Side-chain replacements in a nanobody designed against protein C10

The target was protein C10 of the sawfly Cephus cinctus, possibly a single domain of it. The site was a largely helical surface of methionines and other hydrophobic residues, interspersed with arginines. Nothing here rests on binding measurements: all structures and effects were predicted.

Target sequence: MSLVSPKTVALCISLLISVKYIESSIMATLVNLTSETAKAALTDILAALNSTENVQKLTEAKENSGNEMLKMMQFVFPIVTQIQMDVIKNYGFPEGREGTVQFAQLIRSLERENPEIAQLHSQVRAYFLPPVSITSSAEASL

Starting nanobody: QVQLVETGGGLVQPGGSLRLSCTASGFEDFFEFRTWYRQAPGKQRELVAVINVENGGTNYTDSVRGRFTISRDNTKNMVYLQMNSLKPEDTAVYYCNVFDGFSWGQGTQVTVSS

A model of the two together, with the target as the first chain:
């Protein structure tokens, strides 16, 4: 059970991104709180992506794209992005690009030292990065 | 603050060239892709070029392949679209995007007039 409201948690997340210095003991507490919130948000994003309604939406968009990379990027990714954006609003991130950027920044800062967040993030990223090769020697082979 | 600014558009004759630039500021280095879209009057916006800034991989829609080149200057946080052999059907407002699909800048007008 969370001891703090979602708005309070979102404020803490914003402060961690913005504030230049905080005493080390306070920082450790804020990192633990934001780590639990990040895991909850990523878990909720995965649950939303796997809902019956969204699976139907994503499957239809993928079929209409015919596995063509630019078509998938143009038509599938916006659906995934909107689902993620709808979920993170419940965690107090701003609507639109600003919220998406703040969320991505938070996850990247946390995942370097938190394997569970990295694993959850990898699962979410799989919906954004379909099995499409962009031409480079290392990554074209999958 | 996240901001996208497109420049380099203009009026050009068929067969001519233009180089578009995109300045992105804010948290864009967390996004793997940089893209150019275009929107002609009365048509839906279409994705025409993408670059993966992690590995340099590029891809293009068939109508521009071989004529357009997307590139990036990692040191200046700049993305470019070199457009050669321009045709009247390339007339559109061109937009860059970090491939998040949310906010669009004003774009830059490209007009190819015979």
């Amino acid at each position: 059970m969370s001891l703090v409201s979602p708005k309070t948690v979102a404020l803490c997340i914003s402060l961690l991104i913005s504030v230049k210095y905080i005493e080390s003991s306070i920082m450790a507490t804020l990192v633990n709180l934001t780590s639990e919130t990040a895991k909850a948000a990523l878990t909720d994003i995965l649950a939303a992506l796997n809902s019956t309604e969204n699976v139907q939406k994503l499957t239809e968009a993928k079929e209409n794209s015919g596995n063509e990379m630019l078509k998938m990027m143009q038509f599938v990714f916006p659906i995934v992005t909107q689902i993620q954006m709808d979920v993170i609003k419940n965690y107090g991130f701003p609507e639109g690009r600003e919220g998406t950027v703040q969320f991505a920044q938070l996850i990247r800062s946390l995942e370097r030292e938190n394997p569970e967040i990295a694993q959850l993030h990898s699962q979410v990223r799989a919906y954004f990065l379909p099995p499409v090769s962009i031409t480079s020697s290392a990554e074209a082979s999958l | 603050q996240v901001q996208l600014v497109e420049t380099g558009g203009g009026l050009v004759q068929p067969g001519g060239s233009l180089r578009l630039s995109c300045t992105a500021s804010g948290f864009e280095d967390f996004f793997e892709f940089r893209t150019w879209y275009r929107q002609a009057p009365g048509k839906q916006r279409e994705l025409v070029a993408v670059i993966n800034v992690e590995n340099g991989g590029t891809n293009y829609t068939d109508s521009v392949r071989g004529r357009f080149t997307i590139s990036r200057d990692n040191t200046k946080n700049m993305v470019y679209l070199q457009m050669n052999s321009l045709k009247p059907e390339d007339t559109a407002v061109y937009y860059c995007n970090v491939f998040d699909g949310f906010s669009w800048g004003q774009g830059t007008q490209v007009t190819v007039s015979s």

Residues are numbered sequentially along each chain, not by an antibody scheme. Each mutant was compared with the template, the best design up to that point, and every replacement was in the nanobody.

The first mutant changed phenylalanine 27 to leucine, phenylalanine 33 to methionine, aspartate 100 to asparagine and phenylalanine 102 to tyrosine. The phenylalanines had touched target Val101, Met73 and Met85, respectively, and the aspartate had formed a salt bridge with target Arg97. The set was predicted to diminish binding. No reliable pose emerged, so the cause remained uncertain.

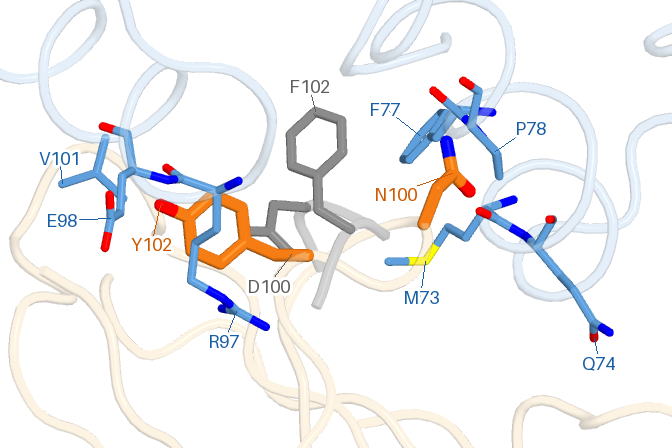
Phenylalanine 102 to tyrosine and aspartate 100 to asparagine near target Phe77 and Arg97, with old side chains gray, new ones orange and target residues blue. Only one of the repeated predictions is pictured each time, with dashes for its possible hydrogen bonds; only those that persist from model to model count as bonds in the text.

The second changed asparagine 59 to serine, phenylalanine 102 to lysine and serine 103 to threonine. The asparagine had contacted target Met69 and Leu70, the other two Arg97. Predicted affinity fell sharply. The nanobody could not be placed with confidence; a lysine beside an arginine may have been repelled.

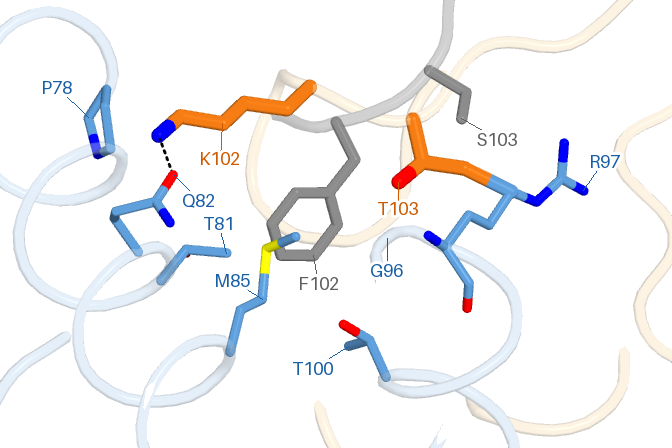
Phenylalanine 102 to lysine and serine 103 to threonine, with target Met85 and Arg97.

Next came phenylalanine 33 to tryptophan, asparagine 52 to threonine, glycine 57 to leucine and aspartate 100 to glutamate. The ring had lain against target Met73, Leu129 and Ile134, positions 52 and 57 had grazed Ile134, and the aspartate had paired with Arg97. The combination was predicted to be harmless, but no improvement. In a shifted pose, the tryptophan met target Met73, Phe77 and Phe128, the threonine Pro130, and the leucine Val132 and Ile134. This packing perhaps offset the lost salt bridge.

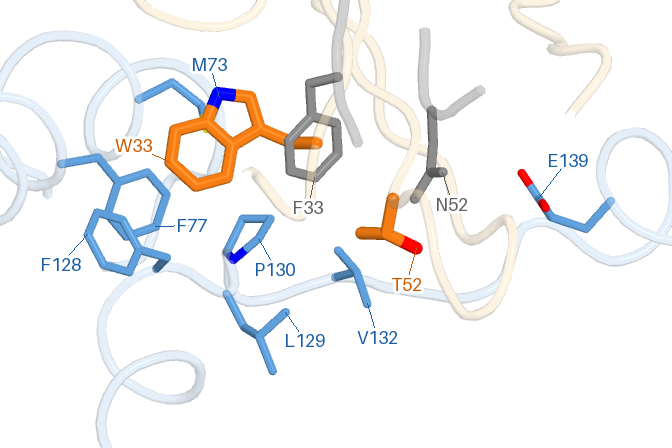
Phenylalanine 33 to tryptophan and asparagine 52 to threonine, with target Met73, Phe77, Phe128 and Pro130.

The fourth mutant combined aspartate 29 to glutamate, phenylalanine 30 to alanine, phenylalanine 99 to glycine and aspartate 100 to glutamate. Positions 29 and 30 had adjoined target Arg108, position 99 had covered Met73 and Phe77, and position 100 had paired with Arg97. The changes were predicted to stabilize the complex, and this became the template. The nanobody moved, with Glu29 and Ala30 forming backbone hydrogen bonds to target Arg108. Its Glu100 now lay against target Phe77, Thr81 and Phe128 and bridged to Arg125. Removing two rings may have allowed a closer fit, although no replacement was tested alone.

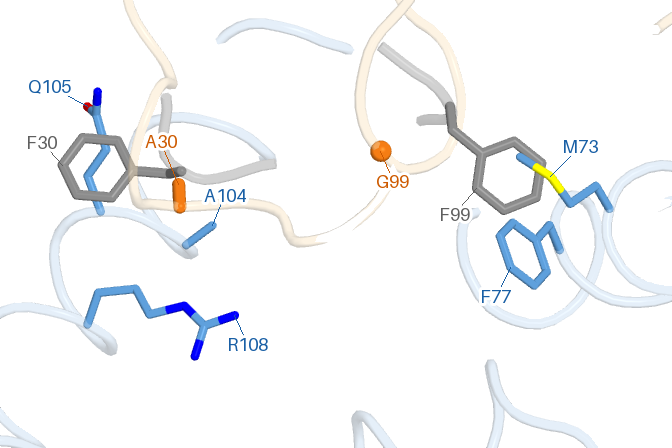
Phenylalanine 30 to alanine and phenylalanine 99 to glycine, with target Met73, Phe77 and Arg108.

Glycine 57, which had only brushed target Leu142, was then changed to serine. Predicted affinity rose, and the serine was kept. It made no lasting target contact, but the nanobody's Asn59 gained one with target Met69, suggesting an indirect effect on the loop.

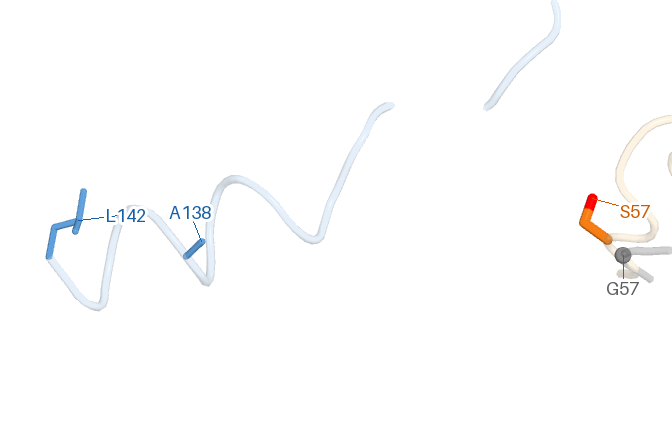
Glycine 57 to serine, with target Ala138 and Leu142.

The sixth mutant carried glutamate 28 to serine, alanine 30 to valine, glutamate 32 to leucine and phenylalanine 102 to tyrosine. Position 28 had lacked a steady partner, the alanine had hydrogen-bonded to target Arg108, position 32 had bridged to Arg108 and Arg125, and the ring had touched Arg97 and Val101. By the model, this mutant was much less likely to bind. The pose shifted and those bonds to Arg108 and Arg125 vanished. The branched valine may have crowded the target helix, but blame could not be assigned.

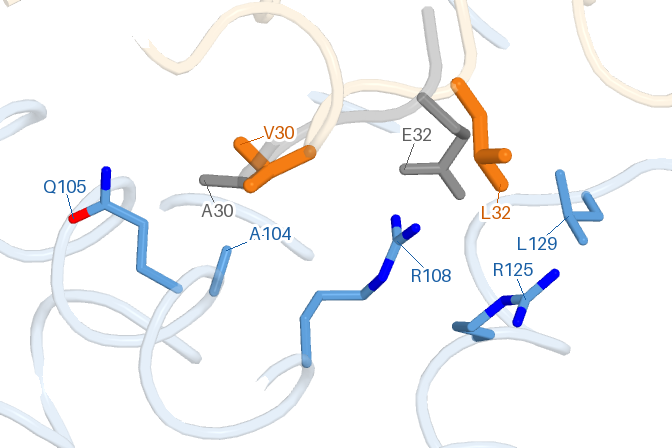
Alanine 30 to valine and glutamate 32 to leucine, with target Ala104, Arg108 and Arg125.

Another mutant changed glutamate 32 to leucine, valine 53 to threonine and glycine 101 to leucine. The glutamate had held its two arginines, the valine had no regular contact, and the glycine's backbone had bonded to target Arg97. Together they were predicted to be harmful. Although the leucine at 101 reached target Arg97, Thr100 and Val101, the one at 32 scarcely met the target and the threonine found no partner. The new packing apparently did not repay the lost bonds.

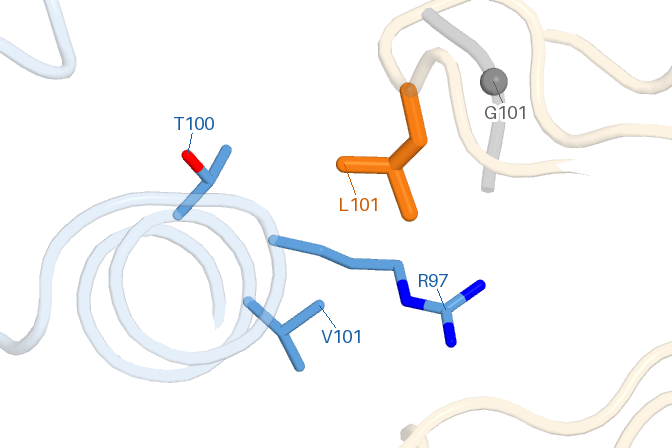
Glycine 101 to leucine, with target Arg97, Thr100 and Val101.

Glutamate 32 to leucine and glycine 101 to leucine were then combined with phenylalanine 102 to proline, removing a ring that had rested on target Arg97 and Val101. This was predicted to boost binding, and all three entered the template. The nanobody's Leu32 lay against target Arg125 and its Leu101 against Arg97 and Thr100, while the proline made little contact. Since the previous mutant shared both leucines, the difference lay in gaining the proline, retaining valine 53, or both. Proline may have stiffened the loop in a useful shape.

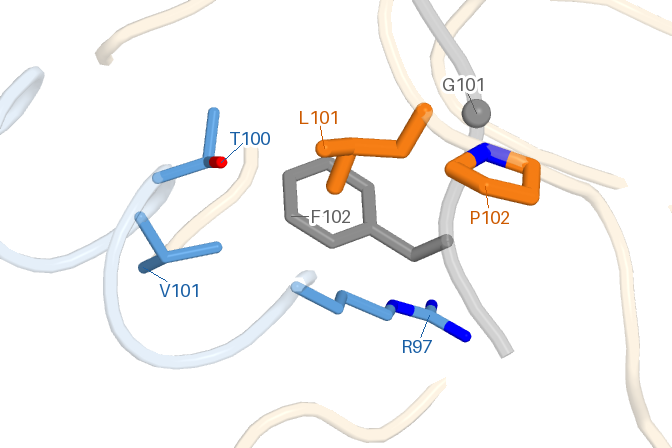
Phenylalanine 102 to proline and glycine 101 to leucine, with target Arg97, Thr100 and Val101.

Asparagine 97, which had lightly touched target Arg97, was changed to glycine. Predicted affinity was essentially unchanged, and the template stood. The glycine made no steady contact, so the asparagine had probably contributed little.

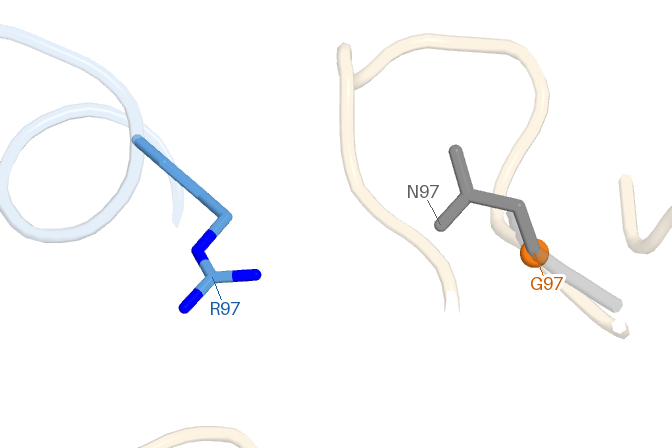
Asparagine 97 to glycine, with target Arg97.

The tenth mutant changed glutamate 28, which had no consistent partner, to alanine. The replacement was predicted to be helpful and was retained. The alanine also stayed clear of the target, though the nanobody's Leu101 gained a backbone hydrogen bond to target Arg97. Local contacts did not explain the benefit.

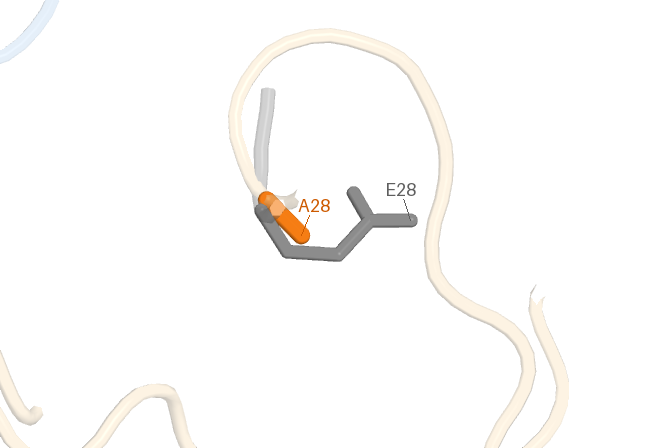
Glutamate 28 to alanine, with no target residue near enough to draw.

Phenylalanine 33, by now resting on target Met69 and Phe77, was changed to isoleucine. This was predicted to destabilize the complex severely. The isoleucine touched target Met73 and Phe77 but not Met69, and the nanobody's Phe31 lost target Val101. A short, branched side chain probably could not fill this hydrophobic patch as a flat ring did.

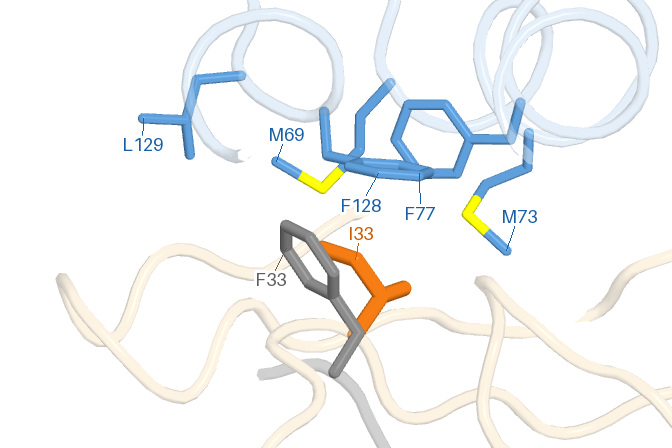
Phenylalanine 33 to isoleucine, with target Met69, Met73 and Phe77.

The twelfth mutant joined phenylalanine 33 to isoleucine with glycine 26 to leucine, leucine 101 to phenylalanine and proline 102 to alanine. Besides the ring's contacts with target Met69 and Phe77, the old leucine had engaged Arg97 and Thr100, the proline had grazed Arg97, and the glycine had been free. Predicted affinity fell steeply. The isoleucine touched only target Met73, the new phenylalanine added Val101, and the alanine's backbone bonded to Arg97. The change at 33 could have sufficed to explain the loss.

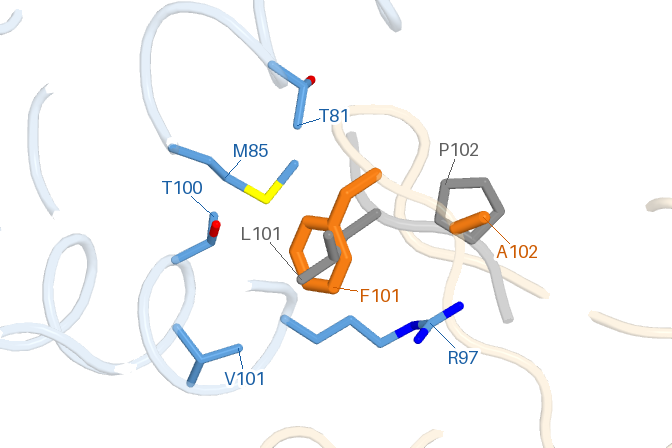
Leucine 101 to phenylalanine and proline 102 to alanine, with target Arg97, Thr100 and Val101.

Then came phenylalanine 31 to tyrosine, glycine 99 to alanine and leucine 101 to isoleucine. The ring had contacted target Val101 and Ala104, the glycine had skimmed Met73 and Phe77, and the leucine had held Arg97 and Thr100. The set was predicted to diminish binding greatly. The tyrosine left target Val101 and hydrogen-bonded to His121, the alanine pressed on Met73 and Phe77, and the isoleucine lost Arg97. Any of these might have disturbed a close fit.

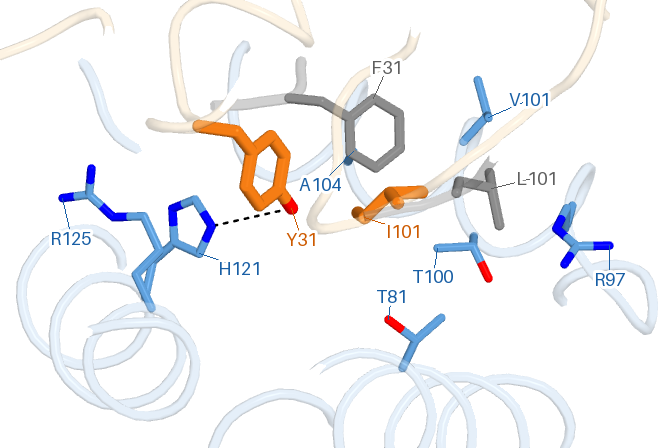
Leucine 101 to isoleucine and phenylalanine 31 to tyrosine, with target Arg97, Thr100, Ala104 and His121.

Reverting leucine 101 to glycine removed the side chain lying against target Arg97 and Thr100. The model made this mutant far less likely to bind and gave no dependable pose. Earlier templates had tolerated glycine here, so the interface had apparently come to rely on the leucine.

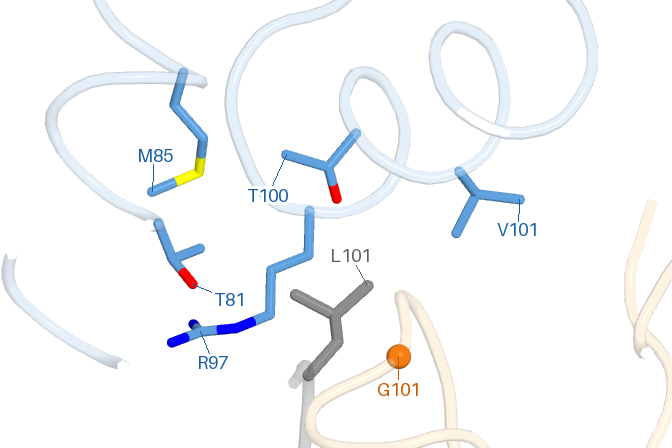
Leucine 101 to glycine, with target Arg97 and Thr100.

Proline 102, only marginally in contact with target Arg97, was changed to valine. The replacement was predicted to destabilize the complex. The valine did gain a backbone hydrogen bond to that arginine, which suggested that proline's value lay in shaping the loop.

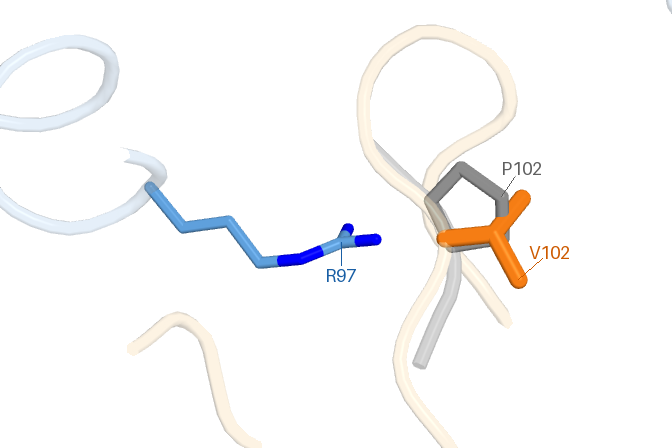
Proline 102 to valine, with target Arg97.

The best design was therefore the tenth mutant, with a confidently modelled interface and predicted binding far stronger than at the start. Its new residues were Ala28, Glu29, Ala30, Leu32, Ser57, Gly99, Glu100, Leu101 and Pro102.

Final nanobody: QVQLVETGGGLVQPGGSLRLSCTASGFAEAFLFRTWYRQAPGKQRELVAVINVENGSTNYTDSVRGRFTISRDNTKNMVYLQMNSLKPEDTAVYYCNVGELPSWGQGTQVTVSS

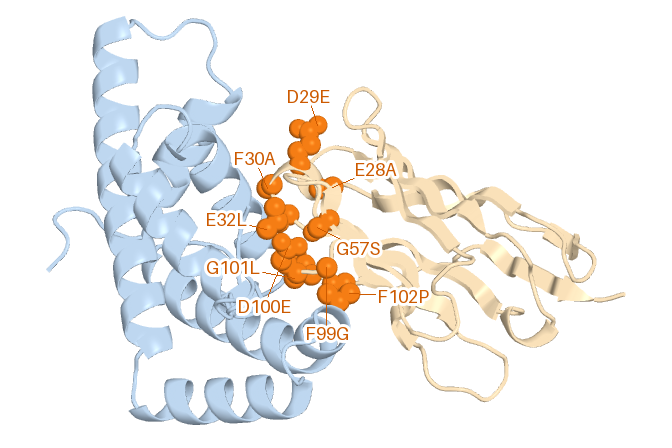
The final complex, with the target pale blue, the nanobody pale orange and the changed side chains as orange spheres.

Overall, the predictions favored hydrophobic cover for target Met69, Leu70, Met73 and Phe77, supplied by the nanobody's Phe33, Leu47 and Val50. Nanobody Phe27 and Phe31 covered target Val101, while Glu29 and Glu54 paired with target Arg108 and Arg125, and Glu100 met Thr81 and Phe128. The clearest preferences were for an aromatic ring at 33, leucine at 101 against target Arg97 and Thr100, and proline at 102. Serine at 57 and alanine at 28 seemed to help indirectly, and small residues at 30 and 99 were favored only as part of a group. In the final setting, the predictions argued against isoleucine at 33, glycine at 101 and valine at 102.